# Fitting a helical minibinder to an Algihabitans acetyltransferase

The site on ribosomal protein S18-alanine N-acetyltransferase from Algihabitans poses a problem of mixed chemistry. Its strands expose glutamates alongside arginines and hydrophobic side chains, with leucines and aromatic residues on the neighbouring helix and loops. A binder has to cover the nonpolar surface without leaving charged groups stranded from water.

Target sequence: MKGSYRALTALDLPVLECLHHESFPEAPWSARSFGELLALPGTGGLLAHAGLEPLGFLLWHRVTDEAEVLALCVRPAARRRAFARTLLRRAMTAFPKTEIRRVFLEVAEDNAAARALYKGLGFREIGRRRGYYRRPEGTKTDALLLEITLTDE

Starting minibinder, 88 residues: MVDLEDEEFNREVLQILKKIRKVKKKYRERFRDFVHELQQNPEGVSVREELRQQMRDLLEEHRDLVKKLAELIESGDEEEIREYIRSV

Modelled complex:
Amino acid sequence: MKGSYRALTALDLPVLECLHHESFPEAPWSARSFGELLALPGTGGLLAHAGLEPLGFLLWHRVTDEAEVLALCVRPAARRRAFARTLLRRAMTAFPKTEIRRVFLEVAEDNAAARALYKGLGFREIGRRRGYYRRPEGTKTDALLLEITLTDE
Amino acid sequence: MVDLEDEEFNREVLQILKKIRKVKKKYRERFRDFVHELQQNPEGVSVREELRQQMRDLLEEHRDLVKKLAELIESGDEEEIREYIRSV
Repeated sequence: MKGSYRALTALDLPVLECLHHESFPEAPWSARSFGELLALPGTGGLLAHAGLEPLGFLLWHRVTDEAEVLALCVRPAARRRAFARTLLRRAMTAFPKTEIRRVFLEVAEDNAAARALYKGLGFREIGRRRGYYRRPEGTKTDALLLEITLTDE
Repeated sequence: MVDLEDEEFNREVLQILKKIRKVKKKYRERFRDFVHELQQNPEGVSVREELRQQMRDLLEEHRDLVKKLAELIESGDEEEIREYIRSV
């Protein structure tokens, strides 16, 4: 399946909610919450889609020379087809054109697939928040803070 | 012209750079607080408005620090200053 990519708009809020709920059913973000984030100057994102079908999205917040990845979601049926990697690579290719030099994100320690993806792209661990994520069964897991420095050729 | 061996000039540049790094770190911390508050307390509009104001204040401080640094560079040999900063 070949995907297309475009910038997020406020018209996408219900789609973001749906995609996020599929990925994080225990702690889904609402369309209203995405709306508040997108209203912040510097918040933007990309939608991956095939025709009219949404496949996934990336949401970020850019400020000064830094960006933070806020969310990266790909539908279960579209996973392992490089959509998550492509969303990140497209953003990271575009970021230096707006003078972004460093990208940060947080990922749950128990999210092995996401950690492998970020490590493969060159992110490194620079911090940790113990017990940051609460799971439905009441256990807690750490948040890893990851960073990559972008080089401009 | 700025003399790159001027200890007071070099100290002032380094202090501004240190302040810039601190302000960027504070902004990241306030932004994470905003996102956490949004997730935990969707009805906490006044708390998020306060965090947004703190974020705007930090961006204004950052802008002022960058402007001050630019003024220092314009008062000296820009290429020599940039080379010194890279070498330190």

All structures and binding effects described here are computed, and none is measured. Each variant is made from the template, meaning the best design so far, and compared with it. Changes always name binder positions, and the residues they contact belong to the target.

## p.Tyr27Trp

Tyr27, on helix 1, hydrogen-bonds to target His61 and rests against Val63. Predicted affinity following p.Tyr27Trp turns out much lower. Tryptophan touches both residues but loses the hydrogen bond, suggesting that a larger ring cannot replace a well-placed hydroxyl.

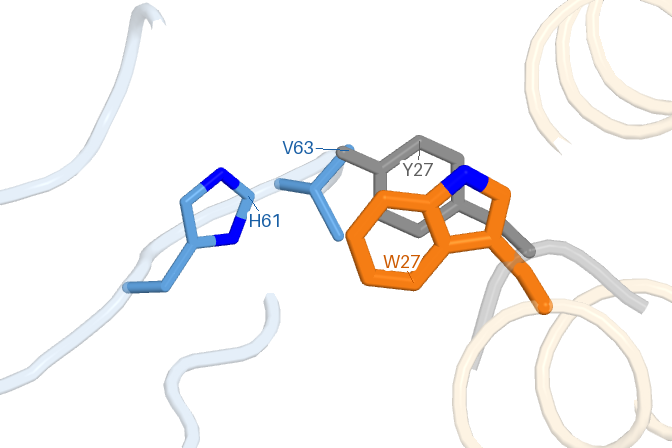
The p.Tyr27Trp change beside target His61 and Val63, with the old side chain gray, the new one orange and target residues blue. Throughout, dashed lines are the polar contacts of just the one model drawn; a bond that most other predictions lack is treated as absent in the text.

## p.Leu59Thr

Leu59, on helix 2, lies against target Val63. Following p.Leu59Thr, the modelled complex is about equally stable. The smaller threonine only grazes Val63, so this contact probably contributes little. The template keeps leucine.

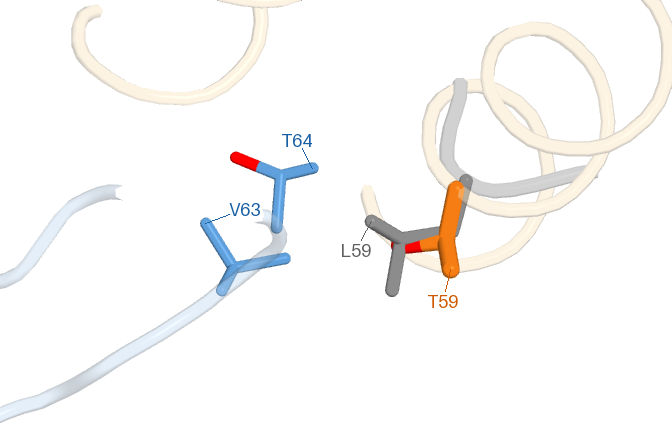
The p.Leu59Thr change with target Val63 and Thr64.

## p.Gln40Tyr and p.His62Tyr

Gln40, on helix 1, has no steady partner, while His62, on helix 2, touches target Thr64. Predicted binding with tyrosine at both positions improves, and the pair enters the template.

Tyr62 keeps the Thr64 contact, and Tyr40 brushes target Tyr132, Tyr133 and Arg134. Binder Asp33 gains a salt bridge to Arg129, binder His36 meets Tyr132, and binder Phe31 reaches Glu68. Helix 1 may be better seated, although neither change can be credited alone.

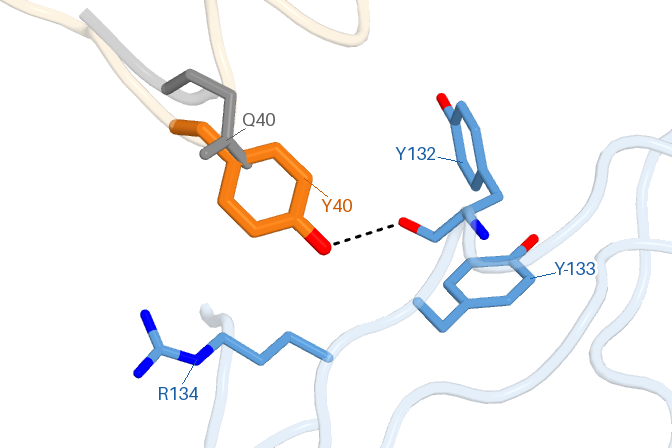
The p.Gln40Tyr change with target Tyr132, Tyr133 and Arg134.

## p.Arg82Asn

Arg82, on helix 3, makes only glancing contact with target Glu99. Applied to the template, p.Arg82Asn is roughly binding-neutral in the prediction. Asparagine is similarly marginal, as suits a peripheral position, and is not carried forward.

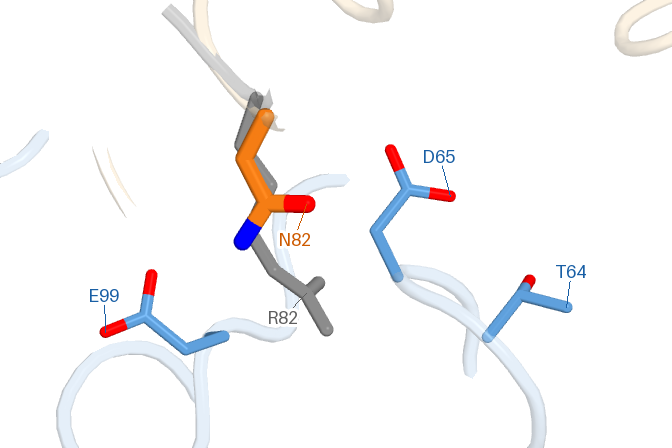
The p.Arg82Asn change with target Thr64, Asp65 and Glu99.

## p.Tyr27Val

Tyr27 now lies against both target His61 and Val63, still hydrogen-bonded to the histidine. The computed interaction between the target and the p.Tyr27Val variant suffers. Valine reaches only Val63. A larger and a smaller replacement both lose the His61 hydrogen bond, which points to the value of tyrosine's reach and hydroxyl.

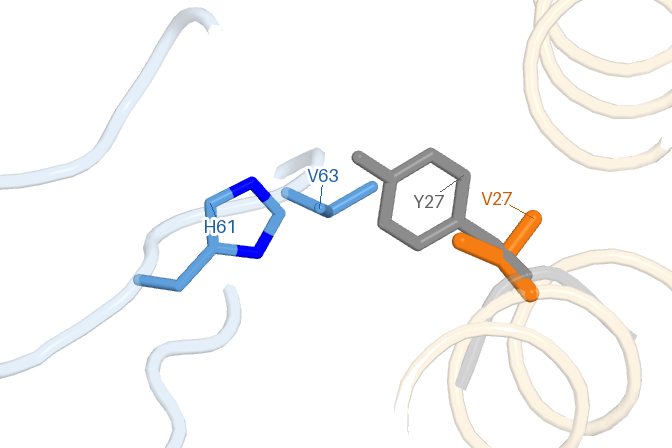
The p.Tyr27Val change with target His61 and Val63.

## p.Phe31Pro and p.Glu79Asp

Phe31, within helix 1, sits among target Leu40, His61, Glu68 and Leu70. Glu79, on helix 3, lies near the like-charged target Glu99. Introducing proline and aspartate, respectively, yields a binder predicted to grip the target far less firmly than the template does.

The variant cannot be placed reliably on the target, so there are no contacts to interpret. Proline lacks a backbone amide hydrogen and plausibly distorts the main binding helix, but its effect is not isolated.

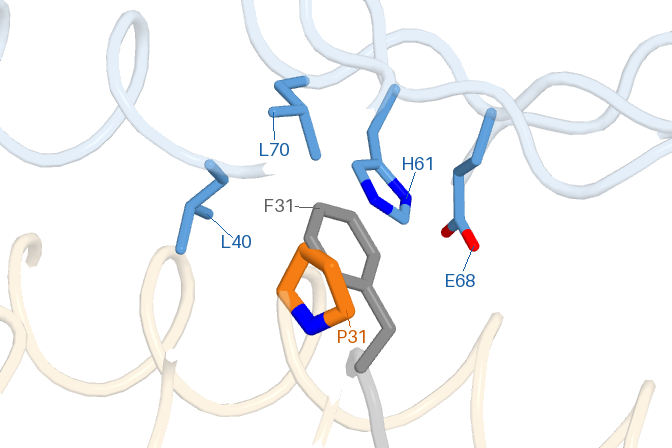
The p.Phe31Pro change with target Leu40, His61, Glu68 and Leu70.

## p.Arg28Gln and p.Arg32Lys

On helix 1, Arg28 forms a salt bridge with target Glu66 and leans on Phe104. Binder Arg32 bridges to Glu68 and Glu106 and touches Arg129 and Leu145. Computed affinity following p.Arg28Gln and p.Arg32Lys turns out lower.

Gln28 retains only a hydrogen bond to Glu66, while Lys32 keeps both salt bridges but loses the packing. Binder Asp33 also loses its bridge to Arg129. Reduced charge pairing and coverage of the strands could both contribute.

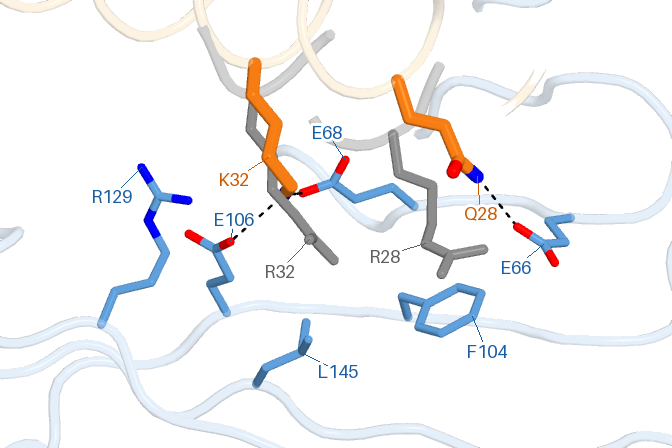
The p.Arg28Gln and p.Arg32Lys changes with target Glu66, Glu68, Phe104 and Glu106.

## p.Phe31Leu and p.Met55Arg

Phe31 occupies the patch formed by target Leu40, His61, Glu68 and Leu70, and Met55, on helix 2, skims Leu40. Following p.Phe31Leu and p.Met55Arg, the complex is predicted to be about equally stable, and the template stands.

Leu31 keeps all its neighbours except Leu40. Arg55 lies against target Pro41 and hydrogen-bonds to its backbone. The changes may each be neutral, or they may offset one another.

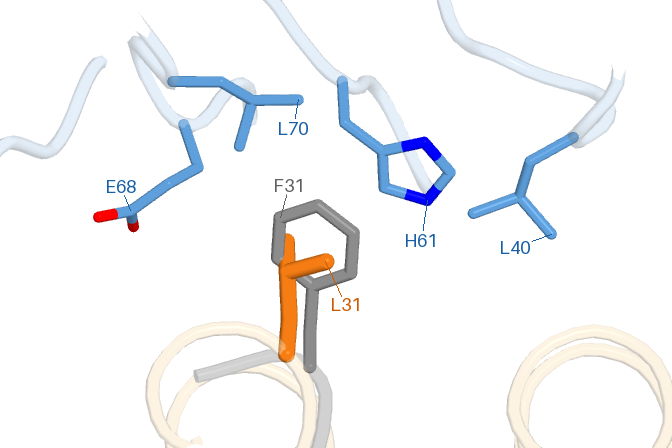
The p.Phe31Leu change with target Leu40, His61, Glu68 and Leu70.

## p.Lys24His

Lys24, on helix 1, pairs with target Asp65 and touches Thr64 and Glu66. Modelled binding with p.Lys24His worsens. Histidine contacts Val63 and Thr64 but makes no salt bridge. Being shorter and mostly uncharged, it probably suits this acidic stretch less well.

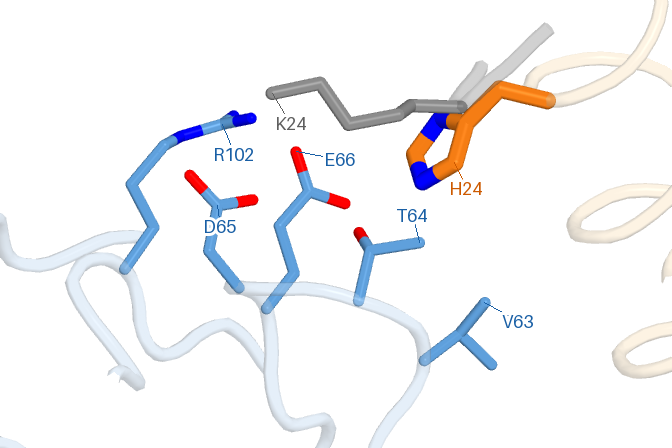
The p.Lys24His change with target Val63, Thr64, Asp65 and Glu66.

## p.Arg32Lys and p.Arg52Leu

Binder Arg32 pairs with target Glu68 and Glu106, while Arg52, on helix 2, rests on Leu40. Applied to the template, p.Arg32Lys with p.Arg52Leu is predicted to be about binding-neutral, and neither is kept.

Lys32 touches both glutamates, bridges to Glu68 and has a backbone hydrogen bond with Tyr132. Leu52 preserves the Leu40 contact. Lysine's apparent tolerance here suggests that losing Arg28 is the costlier part of the earlier pair, though neither variant isolates it.

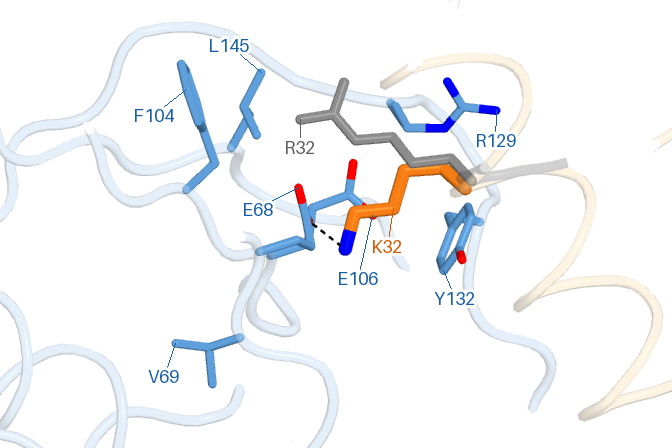
The p.Arg32Lys change with target Glu68, Glu106 and Tyr132.

## p.Arg32Glu

This change reverses the charge of binder Arg32, the partner of target Glu68 and Glu106. The predicted interaction between the target and the variant suffers greatly. Glu32 finds no steady contact, and binder Lys24 and Arg28 lose packing against Glu66, with Arg28 also leaving Phe104. Repulsion between carboxylates likely loosens this whole stretch of helix.

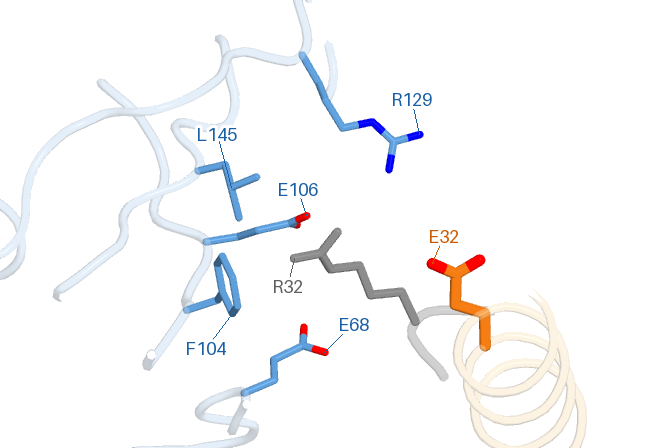
The p.Arg32Glu change with target Glu68, Glu106 and Arg129.

## p.Phe31Trp

Phe31 fits between target Leu40, His61, Glu68 and Leu70. The p.Phe31Trp change yields a binder expected to grip less firmly than the template. Tryptophan keeps those partners and adds Leu37, but binder Phe34 loses Leu37 and binder Leu38 loses Glu36. The larger ring seems to gain contact at its neighbours' expense.

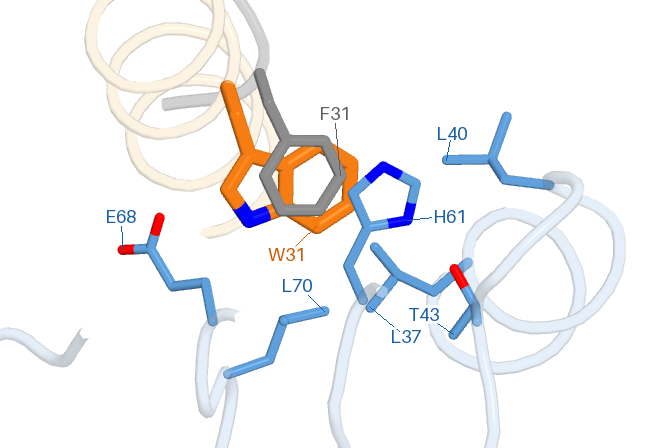
The p.Phe31Trp change with target Leu37, Leu40, His61, Glu68 and Leu70.

## p.Phe34Val

Phe34, on helix 1, covers target Leu37 and Leu40. Predicted affinity following p.Phe34Val turns out essentially unchanged, and the template keeps phenylalanine. Valine has no steady partner, but binder Phe31 picks up Leu37 and helix 3 gains polar contacts with target Glu99 and Arg102, which may compensate.

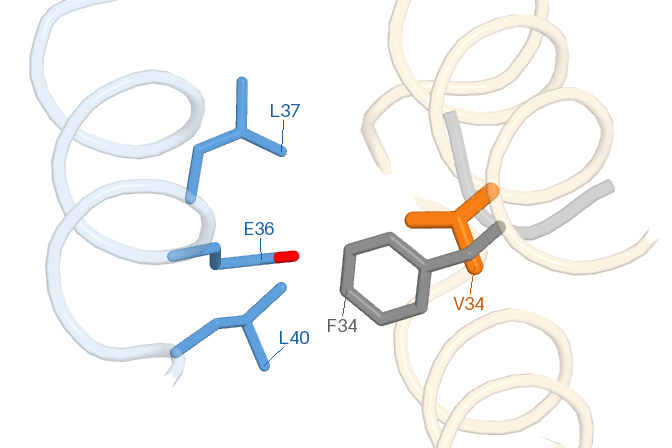
The p.Phe34Val change with target Glu36, Leu37 and Leu40.

## p.Phe34Leu

Here leucine replaces the same ring over target Leu37 and Leu40. The computed complex is about as stable as before, and the change is not kept. Leu34 only brushes Leu40. With two smaller residues tolerated, the aromatic ring appears dispensable.

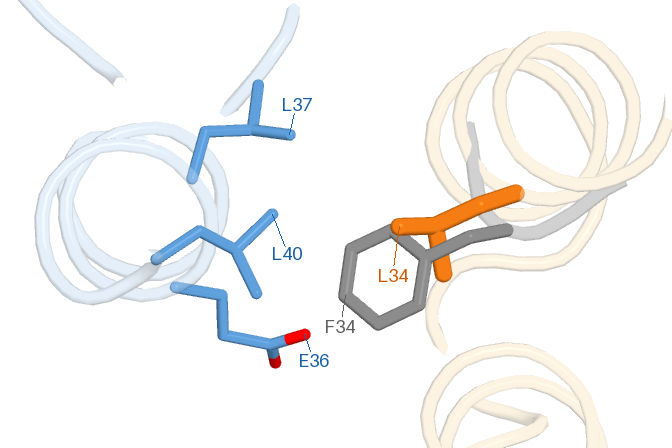
The p.Phe34Leu change with target Glu36, Leu37 and Leu40.

## p.Phe31Lys and p.Pro42Arg

Phe31 contacts target Leu40 and Leu70 as well as His61 and Glu68. Pro42, in a binder loop, grazes the target's own Arg32 and Ser33. Predicted binding with p.Phe31Lys and p.Pro42Arg worsens.

Lys31 bridges to Glu68 and hydrogen-bonds to His61, but leaves both leucines, and binder Tyr27 loses its His61 bond. Arg42 bonds to the backbone of target Pro28. The new polar contacts may not repay those losses, although the two changes cannot be separated.

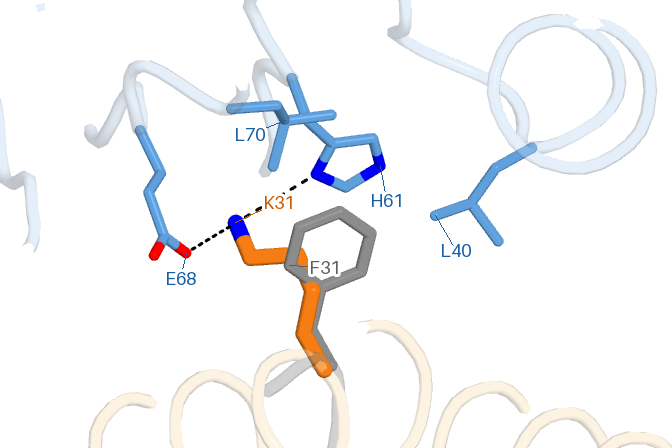
The p.Phe31Lys change with target Leu40, His61, Glu68 and Leu70.

## p.Tyr40Leu and p.Leu59Phe

Binder Tyr40 lightly touches target Tyr132, Tyr133 and Arg134, and Leu59 meets Val63. Applied to the template, p.Tyr40Leu with p.Leu59Phe disfavors predicted binding.

Leu40 of the binder has no steady contact, while Phe59 spans Val63 and Thr64. Binder Tyr27, Phe31 and Arg32 each lose some packing. Either the missing tyrosine or the added bulk could be shifting helix 1.

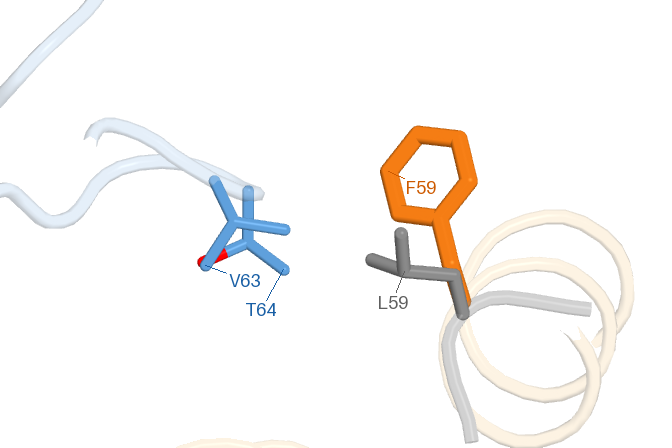
The p.Leu59Phe change with target Val63 and Thr64.

## p.Phe31Leu

Leucine again replaces Phe31 among target Leu40, His61, Glu68 and Leu70, this time with binder Met55 intact. The modelled interaction between the target and the variant benefits, and Leu31 joins the template.

Leucine gives up Leu40 and keeps the rest. Binder Arg32 settles against Glu68, losing its Glu106 salt bridge but also its closeness to the like-charged Arg129, and binder Leu38 reaches Trp29. A compact hydrophobic residue may let the helix seat better. By comparison, p.Met55Arg appears to cancel this gain in the earlier pair.

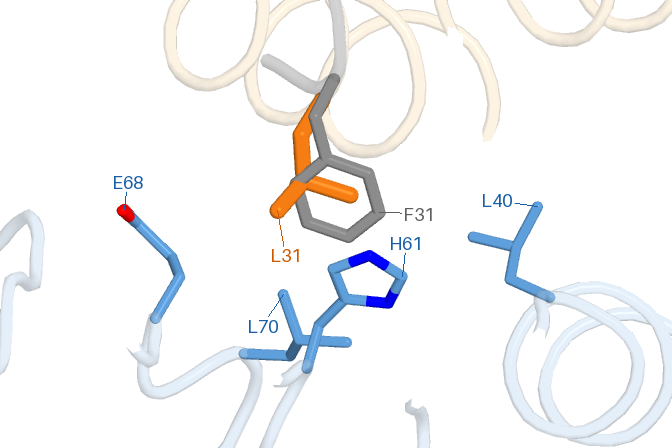
The p.Phe31Leu change with target Leu40, His61, Glu68 and Leu70.

## p.Arg32Ser

In the new template, Arg32 bridges to target Glu68, touches Glu106 and Leu145, and has a backbone hydrogen bond with Tyr132. The p.Arg32Ser change yields a binder predicted to grip about as firmly, and arginine stays.

Serine keeps the backbone bond and adds hydrogen bonds to Glu106 and Tyr132. These may stand in for the salt bridge, so positive charge seems optional here, at least alongside Leu31.

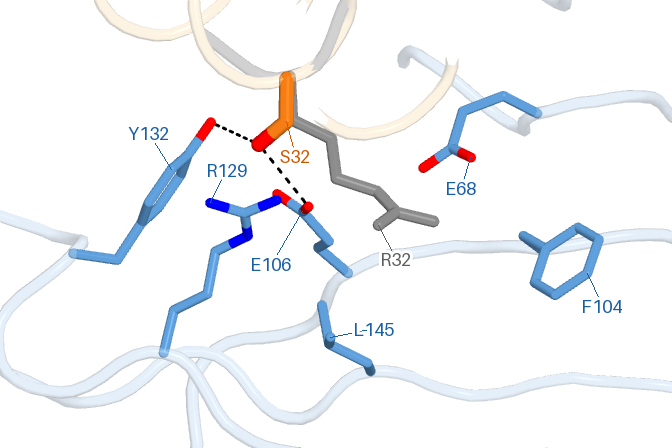
The p.Arg32Ser change with target Glu68, Glu106 and Tyr132.

## The design with p.Phe31Leu, p.Gln40Tyr and p.His62Tyr

The best design overall carries these three changes. It is predicted to bind better than the start, with a confidently modelled interface in which Tyr40 lies against target Tyr133 and Arg134 and hydrogen-bonds to the latter's backbone.

Final sequence: MVDLEDEEFNREVLQILKKIRKVKKKYRERLRDFVHELQYNPEGVSVREELRQQMRDLLEEYRDLVKKLAELIESGDEEEIREYIRSV

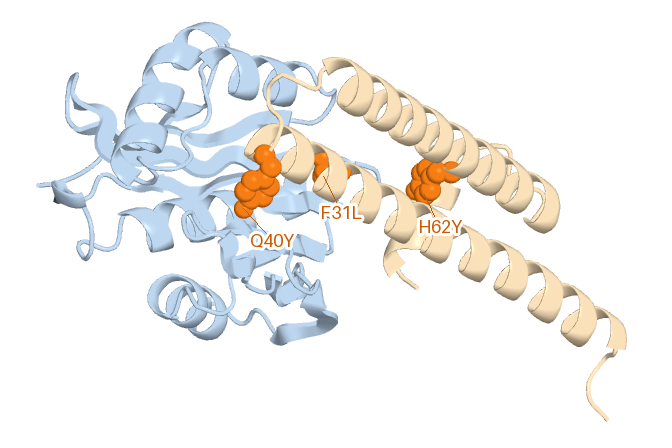
The whole final complex, with the target pale blue, the binder pale orange and side chains that differ from the start as orange spheres.

## What the predictions favor

Helix 1 carries most of the interface. The predictions favor lysine at binder position 24 for target Asp65, tyrosine at 27 for His61, and probably arginine at 28 for Glu66 and Phe104. Position 31 does best with a moderately sized hydrophobic residue, with leucine ahead of phenylalanine and tryptophan behind. Position 32 suits a cation or hydrogen-bond donor facing Glu68 and Glu106. Tyrosines at 40 and 62 are favored as a pair, while positions 34, 59 and 82 tolerate smaller residues.

The predictions argue most clearly against an acid at 32, tryptophan or valine at 27, histidine at 24 and extra bulk at 31. Proline and lysine at 31 also look unfavorable, on the evidence of paired changes. Added contacts alone are a poor guide, since several variants gain them locally while losing others along helix 1.